# Reshaping a minibinder against a fish Ig-like domain

The binder covers a sheet face of an Ig-like domain-containing protein from Percomorphaceae. Tryptophan, tyrosine and phenylalanine side chains lie exposed on the target's strands, bordered by charged residues and loops.

Target sequence: MASFSPLFPGLTAGDSISPDQDQLTGTEGKSVTMKCNYQTNYSHPWLYWYKQESDIQAPQFILWKGAKNSTRELIPDKQYESRTTDTSTELIIRELTLADTALYYCALETAQ

Starting binder, 85 residues: ELSEYEALELKNEIREIAKKYKNIEVVALVPPDGNGIFYFALEVYVYDEDEDEDDYEVYEELEEVESEEDLLKIKNFFLKIVKEQ

The binder's first strand lays V27 against target W46 and A111, and L29 against target W46, Y48, W64 and E109. Its second strand supplies Y39, A41, E43, Y45 and Y47, spanning the surface from target F61 to H44. Salt bridges link binder K11 and R15 to target E109, and binder E60 to target R72.

All structures and binding effects here are model predictions, so experiments could show something different. Each round makes substitutions in the parent, the best design so far.

## Round 1: V26G + P32R + E60H

V26G + P32R + E60H scores below the parent and is not kept. The variant cannot be placed reliably on the target, so only the old contacts are available. In the parent, V26 grazes target A111 and Q112, P32 rests on target Y50, and E60 pairs with target R72. Glycine may loosen the first strand, but its effect is not isolated.

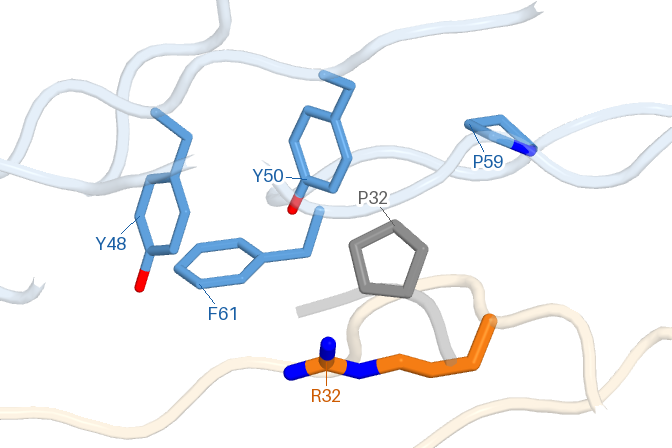
P32R near target Y48, Y50, P59 and F61, with the old side chain gray, the new one orange and target residues blue. Throughout, dashed lines are the polar contacts of just the one model drawn; the text goes by what most predictions agree on, which may be fewer bonds.

## Round 2: P31G + P32R + E60H

With P31G + P32R + E60H, the modelled interface improves greatly, and this becomes the parent. Binder position 32 trades packing on target Y50 for a backbone-to-backbone hydrogen bond with target F61. G31 only brushes F61, where P31 packed, and H60 replaces the salt bridge to target R72 with a hydrogen bond while still packing there. Binder Y39 gains packing on target W64 and P76, while A41 loses it on target W46.

Proline restricts the backbone and lacks an amide hydrogen, so removing both prolines plausibly frees the strand to pair with the target. Round 1 shares P32R + E60H, so the difference lies in adding P31G, keeping V26, or both.

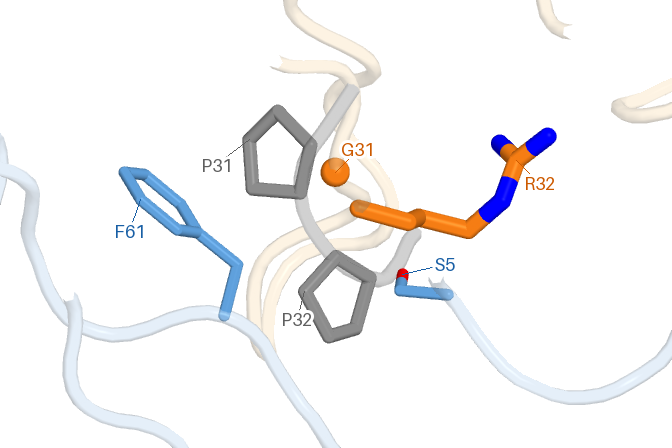
P32R and P31G with target S5 and F61, the old binder superimposed on the new pose.

## Round 3: K11Y + E43F

K11Y + E43F underperforms badly in silico, with no dependable binding mode, and the parent stays. The substitutions remove the lysine that pairs with target E109 and the glutamate that hydrogen-bonds to target W46. Aromatic rings probably replace these polar contacts poorly, even on such an aromatic surface.

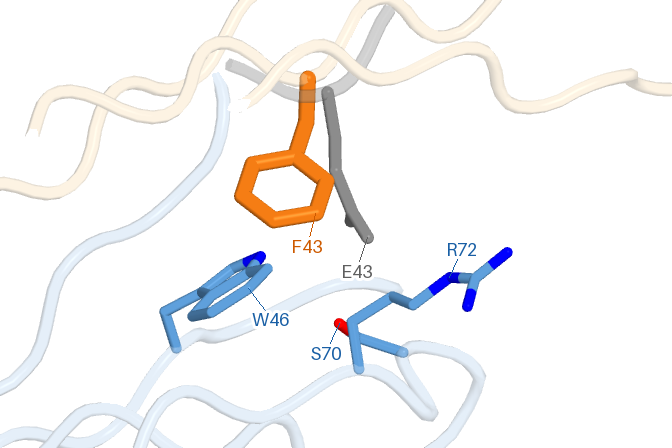
E43F overlaid on the parent's pose, with target W46, S70 and R72.

## Round 4: E25I + G34K

E25I + G34K scores far below the parent and is dropped. In the parent, E25 lies against target A111, and loop residue G34 skims target Q60 and F61. The variant's placement is uncertain. The loop may need glycine's flexibility, but these modest contacts do not explain so large a loss.

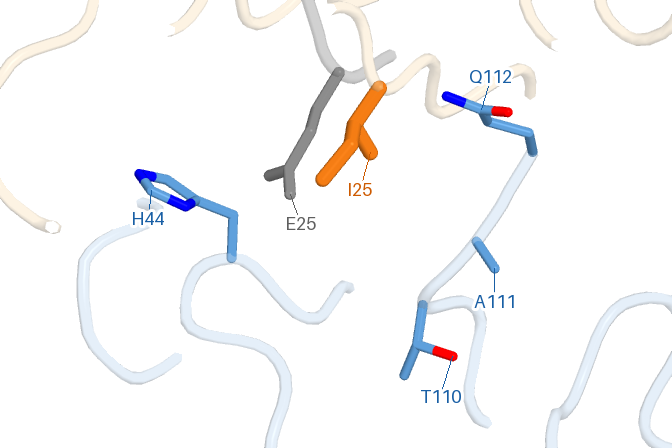
E25I beside target H44, T110, A111 and Q112.

## Round 5: A41G + V58S

A41G + V58S outperforms the parent in silico and is carried forward. Without its methyl group, binder position 41 goes from packing on target W64 to grazing it. On the third strand, S58 lightly touches target R72, where valine had no steady contact.

Elsewhere, binder V30 gains a backbone hydrogen bond to target Y48, and Y45 gains hydrogen bonds to target W46 and S70 as E43 loses its own to W46. Smaller side chains may let the sheet settle differently, though neither substitution can be credited alone.

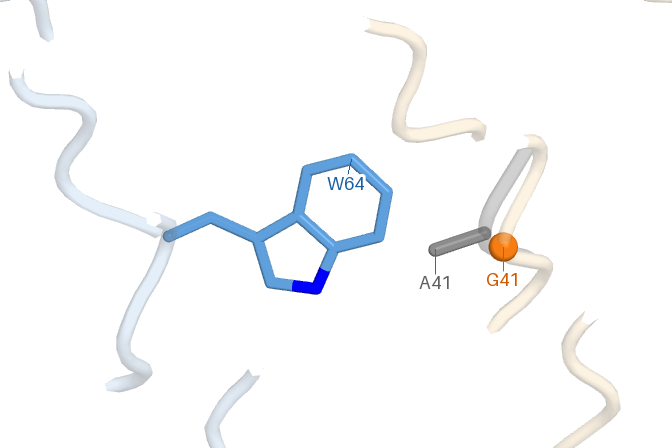
A41G next to target W64.

## Round 6: F40Y + S67T

The modelled interface deteriorates sharply with F40Y + S67T, so the parent stands. Binder position 40 hardly touches target W64 with either ring, and loop position 67 has no steady target contact before or after. However, binder Y39 loses its packing on target W64, and Y45 its hydrogen bond to target W46, suggesting an indirect disturbance of the second strand.

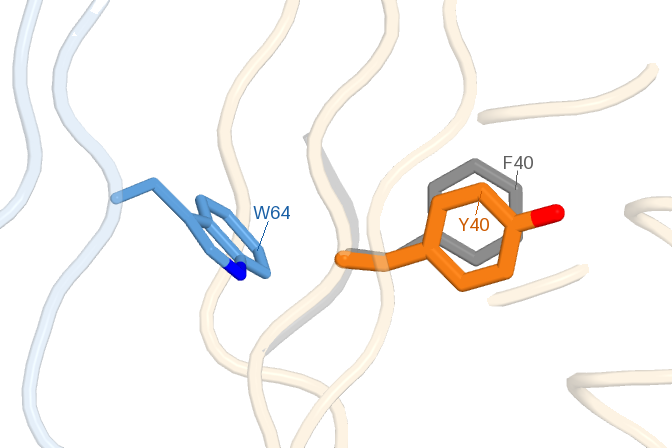
F40Y alongside target W64.

## Round 7: A28D + G41N + Y56F

A28D + G41N + Y56F scores far below the parent, yields no trustworthy complex and is set aside. Binder A28 sits near target Y48 and E109, where aspartate could meet charge repulsion. Asparagine at 41 may crowd target W64, and Y56F strips the hydroxyl from a ring resting on target H44. Any of these could contribute.

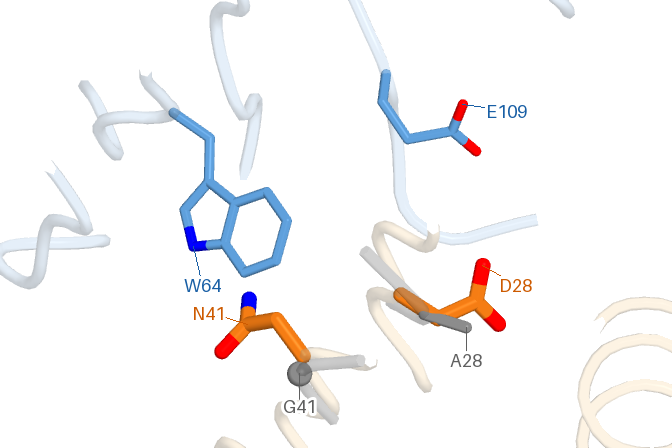
A28D and G41N laid onto the parent's pose, with target W64 and E109.

## Round 8: E25F + A28G + L29Y

In silico, E25F + A28G + L29Y underperforms by a wide margin and is discarded. Its position on the target is unresolved. The parent's L29 nestles among target W46, Y48, W64 and E109, where a tyrosine may not fit. The same strand also takes a bulky ring at 25, by target A111, and a flexible glycine at 28, which clouds the cause.

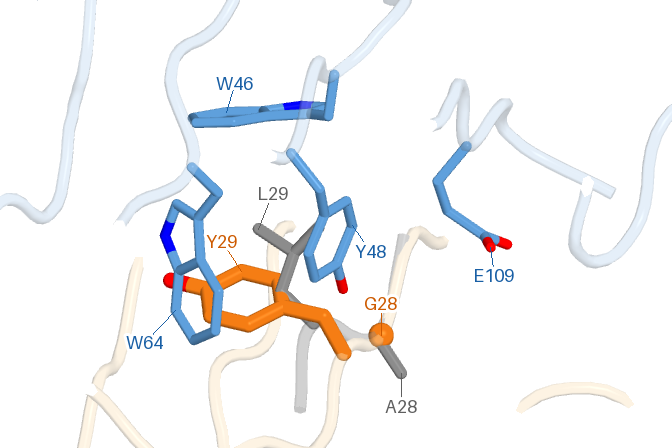
L29Y and A28G in the parent's pose, with target W46, Y48, W64 and E109.

## Round 9: D33Y + Y47N + Y56T

D33Y + Y47N + Y56T scores far below the parent, which is retained. No reliable pose emerges. In the parent, Y47 hydrogen-bonds to target H44 and Y56 packs against it, and shorter side chains probably cannot reach that loop. D33Y also adds bulk where the binder only skims target Q60, F61 and P76.

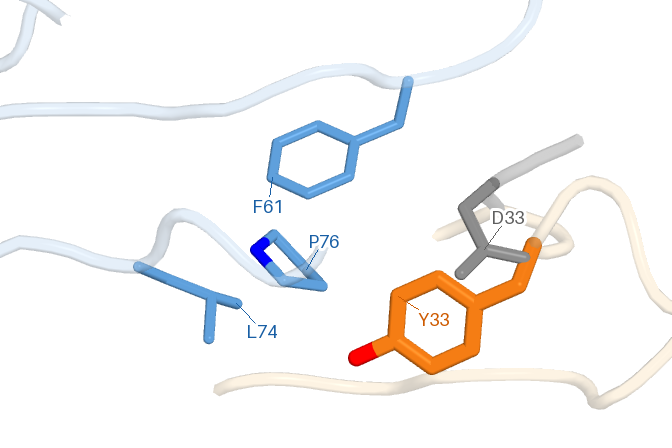
D33Y near target F61, L74 and P76.

## Round 10: V30D + E53Q

V30D + E53Q scores above the parent and replaces it. Binder D30 keeps valine's backbone hydrogen bond to target Y48, a contact that needs no particular side chain. Loop position 53 grazes target S43 before and after, while binder R15 loses its salt bridge to target E109. The pair relocates a negative charge, but the contacts do not explain the gain.

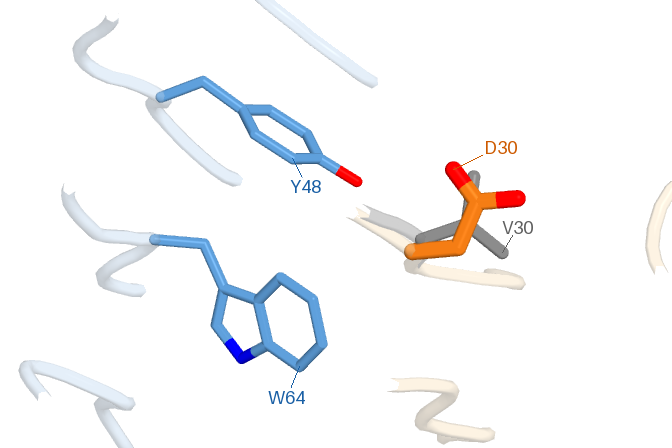
V30D with target Y48 and W64.

## Round 11: R15L + S58R

With R15L + S58R the modelled interface deteriorates severely, and the variant, lacking a convincing pose, is dropped. Binder R15, on the first helix, now only brushes target E109 and Q112, though its charge may still matter. Binder S58 lies close to target R72, so an arginine there could bring both crowding and repulsion.

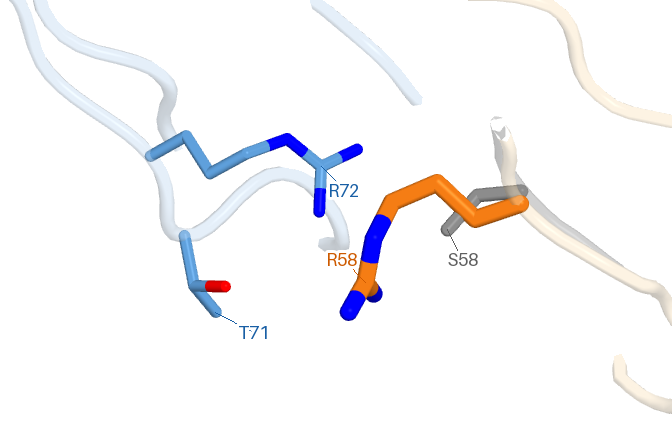
S58R superimposed on the parent's pose, beside target T71 and R72.

## Round 12: D33G + E43L

D33G + E43L heavily underperforms in silico and is not kept. In this parent, D33 packs against target F61, while E43 lies on target W46 and forms a salt bridge with target R72. The variant has no secure placement, perhaps because glycine offers no side chain to pack and leucine no charge to pair.

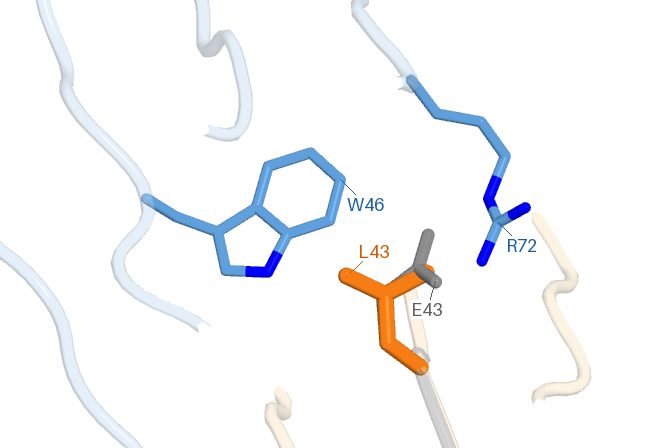
E43L overlaid on the parent's pose, with target W46 and R72.

## Round 13: G31W + Y47Q

G31W + Y47Q scores far below the parent, which stays in place. The variant's contacts cannot be assigned with confidence. Binder G31 just touches target F61 and W64, and a tryptophan may obstruct the close approach of the first strand. Glutamine at 47 may also miss the hydrogen bond that tyrosine makes to target H44.

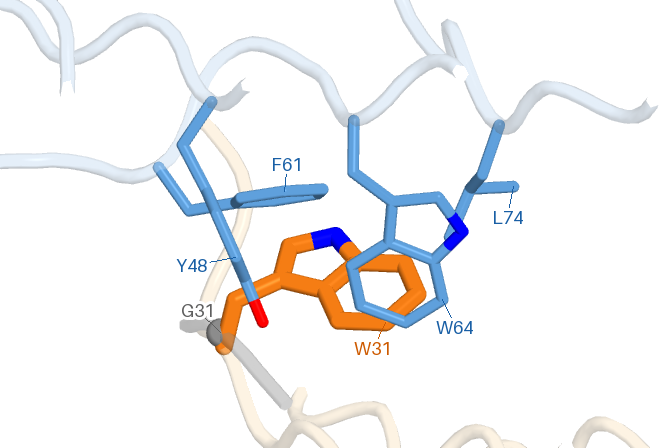
G31W laid onto the parent's pose, among target Y48, F61, W64 and L74.

## Round 14: E25M + Y45D

The modelled interface deteriorates greatly under E25M + Y45D, and neither substitution is kept. Binder M25 packs against target Y42 and Q112, where glutamate met target A111. D45 scarcely reaches target H44, giving up tyrosine's packing there and its hydrogen bonds to target W46 and S70.

Binder R15 regains its salt bridge to target E109, but D30 loses its bond to target Y48, and E43 its bridge to target R72. Losing the tyrosine seems the likelier cause, although it is not tested alone.

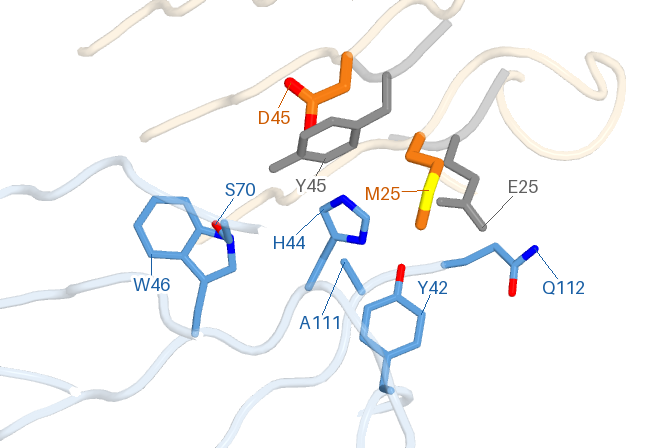
E25M and Y45D with target Y42, H44, W46, S70, A111 and Q112.

## Round 15: R32L + E43Y

R32L + E43Y underperforms the parent severely in silico, finds no clear pose and is discarded. Binder R32 bonds to target F61 through its backbone, which leucine could in principle also do. That points tentatively to E43Y, which puts a large neutral ring where a carboxylate meets target W46 and R72.

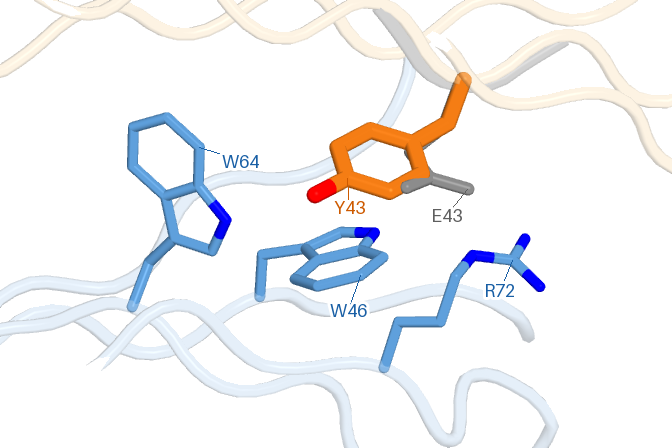
E43Y in the parent's pose, with target W46, W64 and R72.

## Round 16: L29N + G34M

L29N + G34M scores far below the parent and is dropped, its binding geometry uncertain. Asparagine puts a polar amide where binder L29 packs against target W46, Y48 and W64, probably sacrificing hydrophobic contact. As in round 4, the loop also loses G34 beside target Q60 and F61, which may carry its own cost.

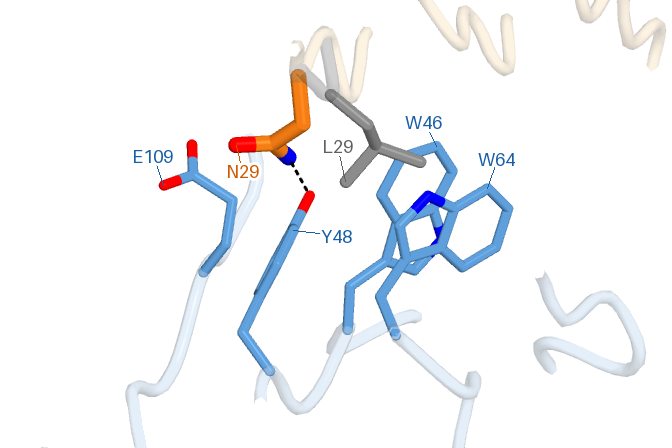
L29N among target W46, Y48, W64 and E109.

## Round 17: D30V + G41P + E43A

D30V + G41P + E43A makes the modelled interface deteriorate steeply, leaving no credible pose, and the parent holds. Valine at 30 supported the backbone bond to target Y48 earlier, so the other substitutions are more suspect. Proline may distort the second strand beside target W64, and alanine at 43 cannot form the salt bridge with target R72.

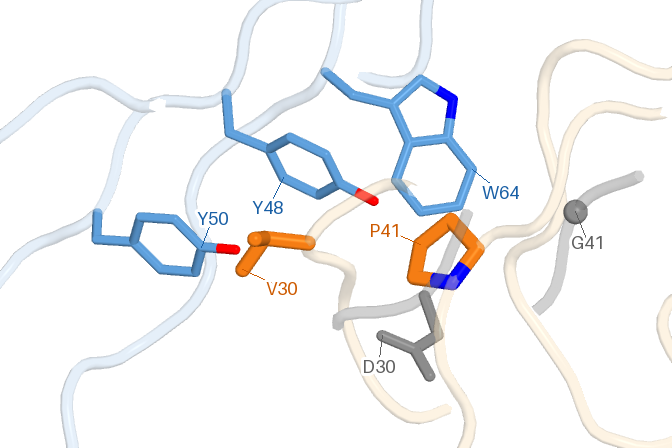
D30V and G41P superimposed on the parent's pose, with target Y48, Y50 and W64.

## The resulting design

The best design comes from round 10 and carries V30D + P31G + P32R + A41G + E53Q + V58S + E60H. It scores far above the start, and its interface is predicted with confidence.

Final sequence: ELSEYEALELKNEIREIAKKYKNIEVVALDGRDGNGIFYFGLEVYVYDEDEDQDDYESYHELEEVESEEDLLKIKNFFLKIVKEQ

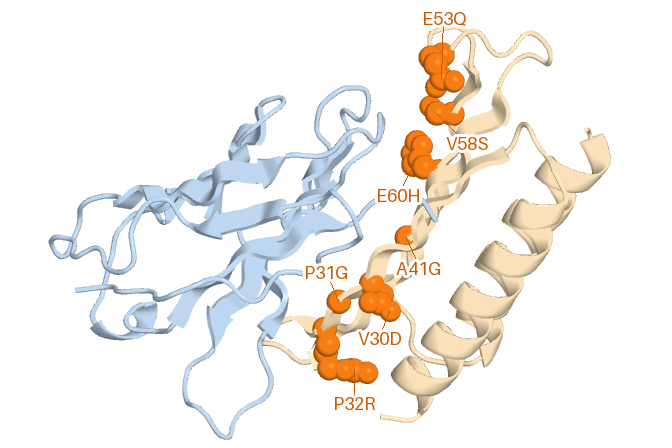
The whole final complex, with the target pale blue, the binder pale orange and side chains that differ from the start as orange spheres.

## What this target wants from a binder

The predictions favor medium-sized aliphatic side chains over the target's aromatic centre: binder V27 on target W46 and A111, L29 among target W46, Y48 and W64, and L62 on target W64 and L74. Tyrosines suit the flanks, where they can both pack and hydrogen-bond. Binder Y39 covers target F61, W64, L74 and P76, while Y45, Y47 and Y56 surround target H44. Glutamate is favored at binder 43, against target W46 and R72, with H60 also resting on that arginine.

The models also favor a close backbone approach, with binder positions 30 and 32 hydrogen-bonded to target Y48 and F61, glycine at 31 and 41, and the loop's G34 retained.

Because substitutions are tested in groups, the cautions for individual positions are inferences. The predictions argue against proline in the binder's contacting strands, bulk at 31 or 41, a polar or oversized residue at 29, loss of the carboxylate at 43, shortening the tyrosines around target H44, and placing like charges opposite target R72 or E109.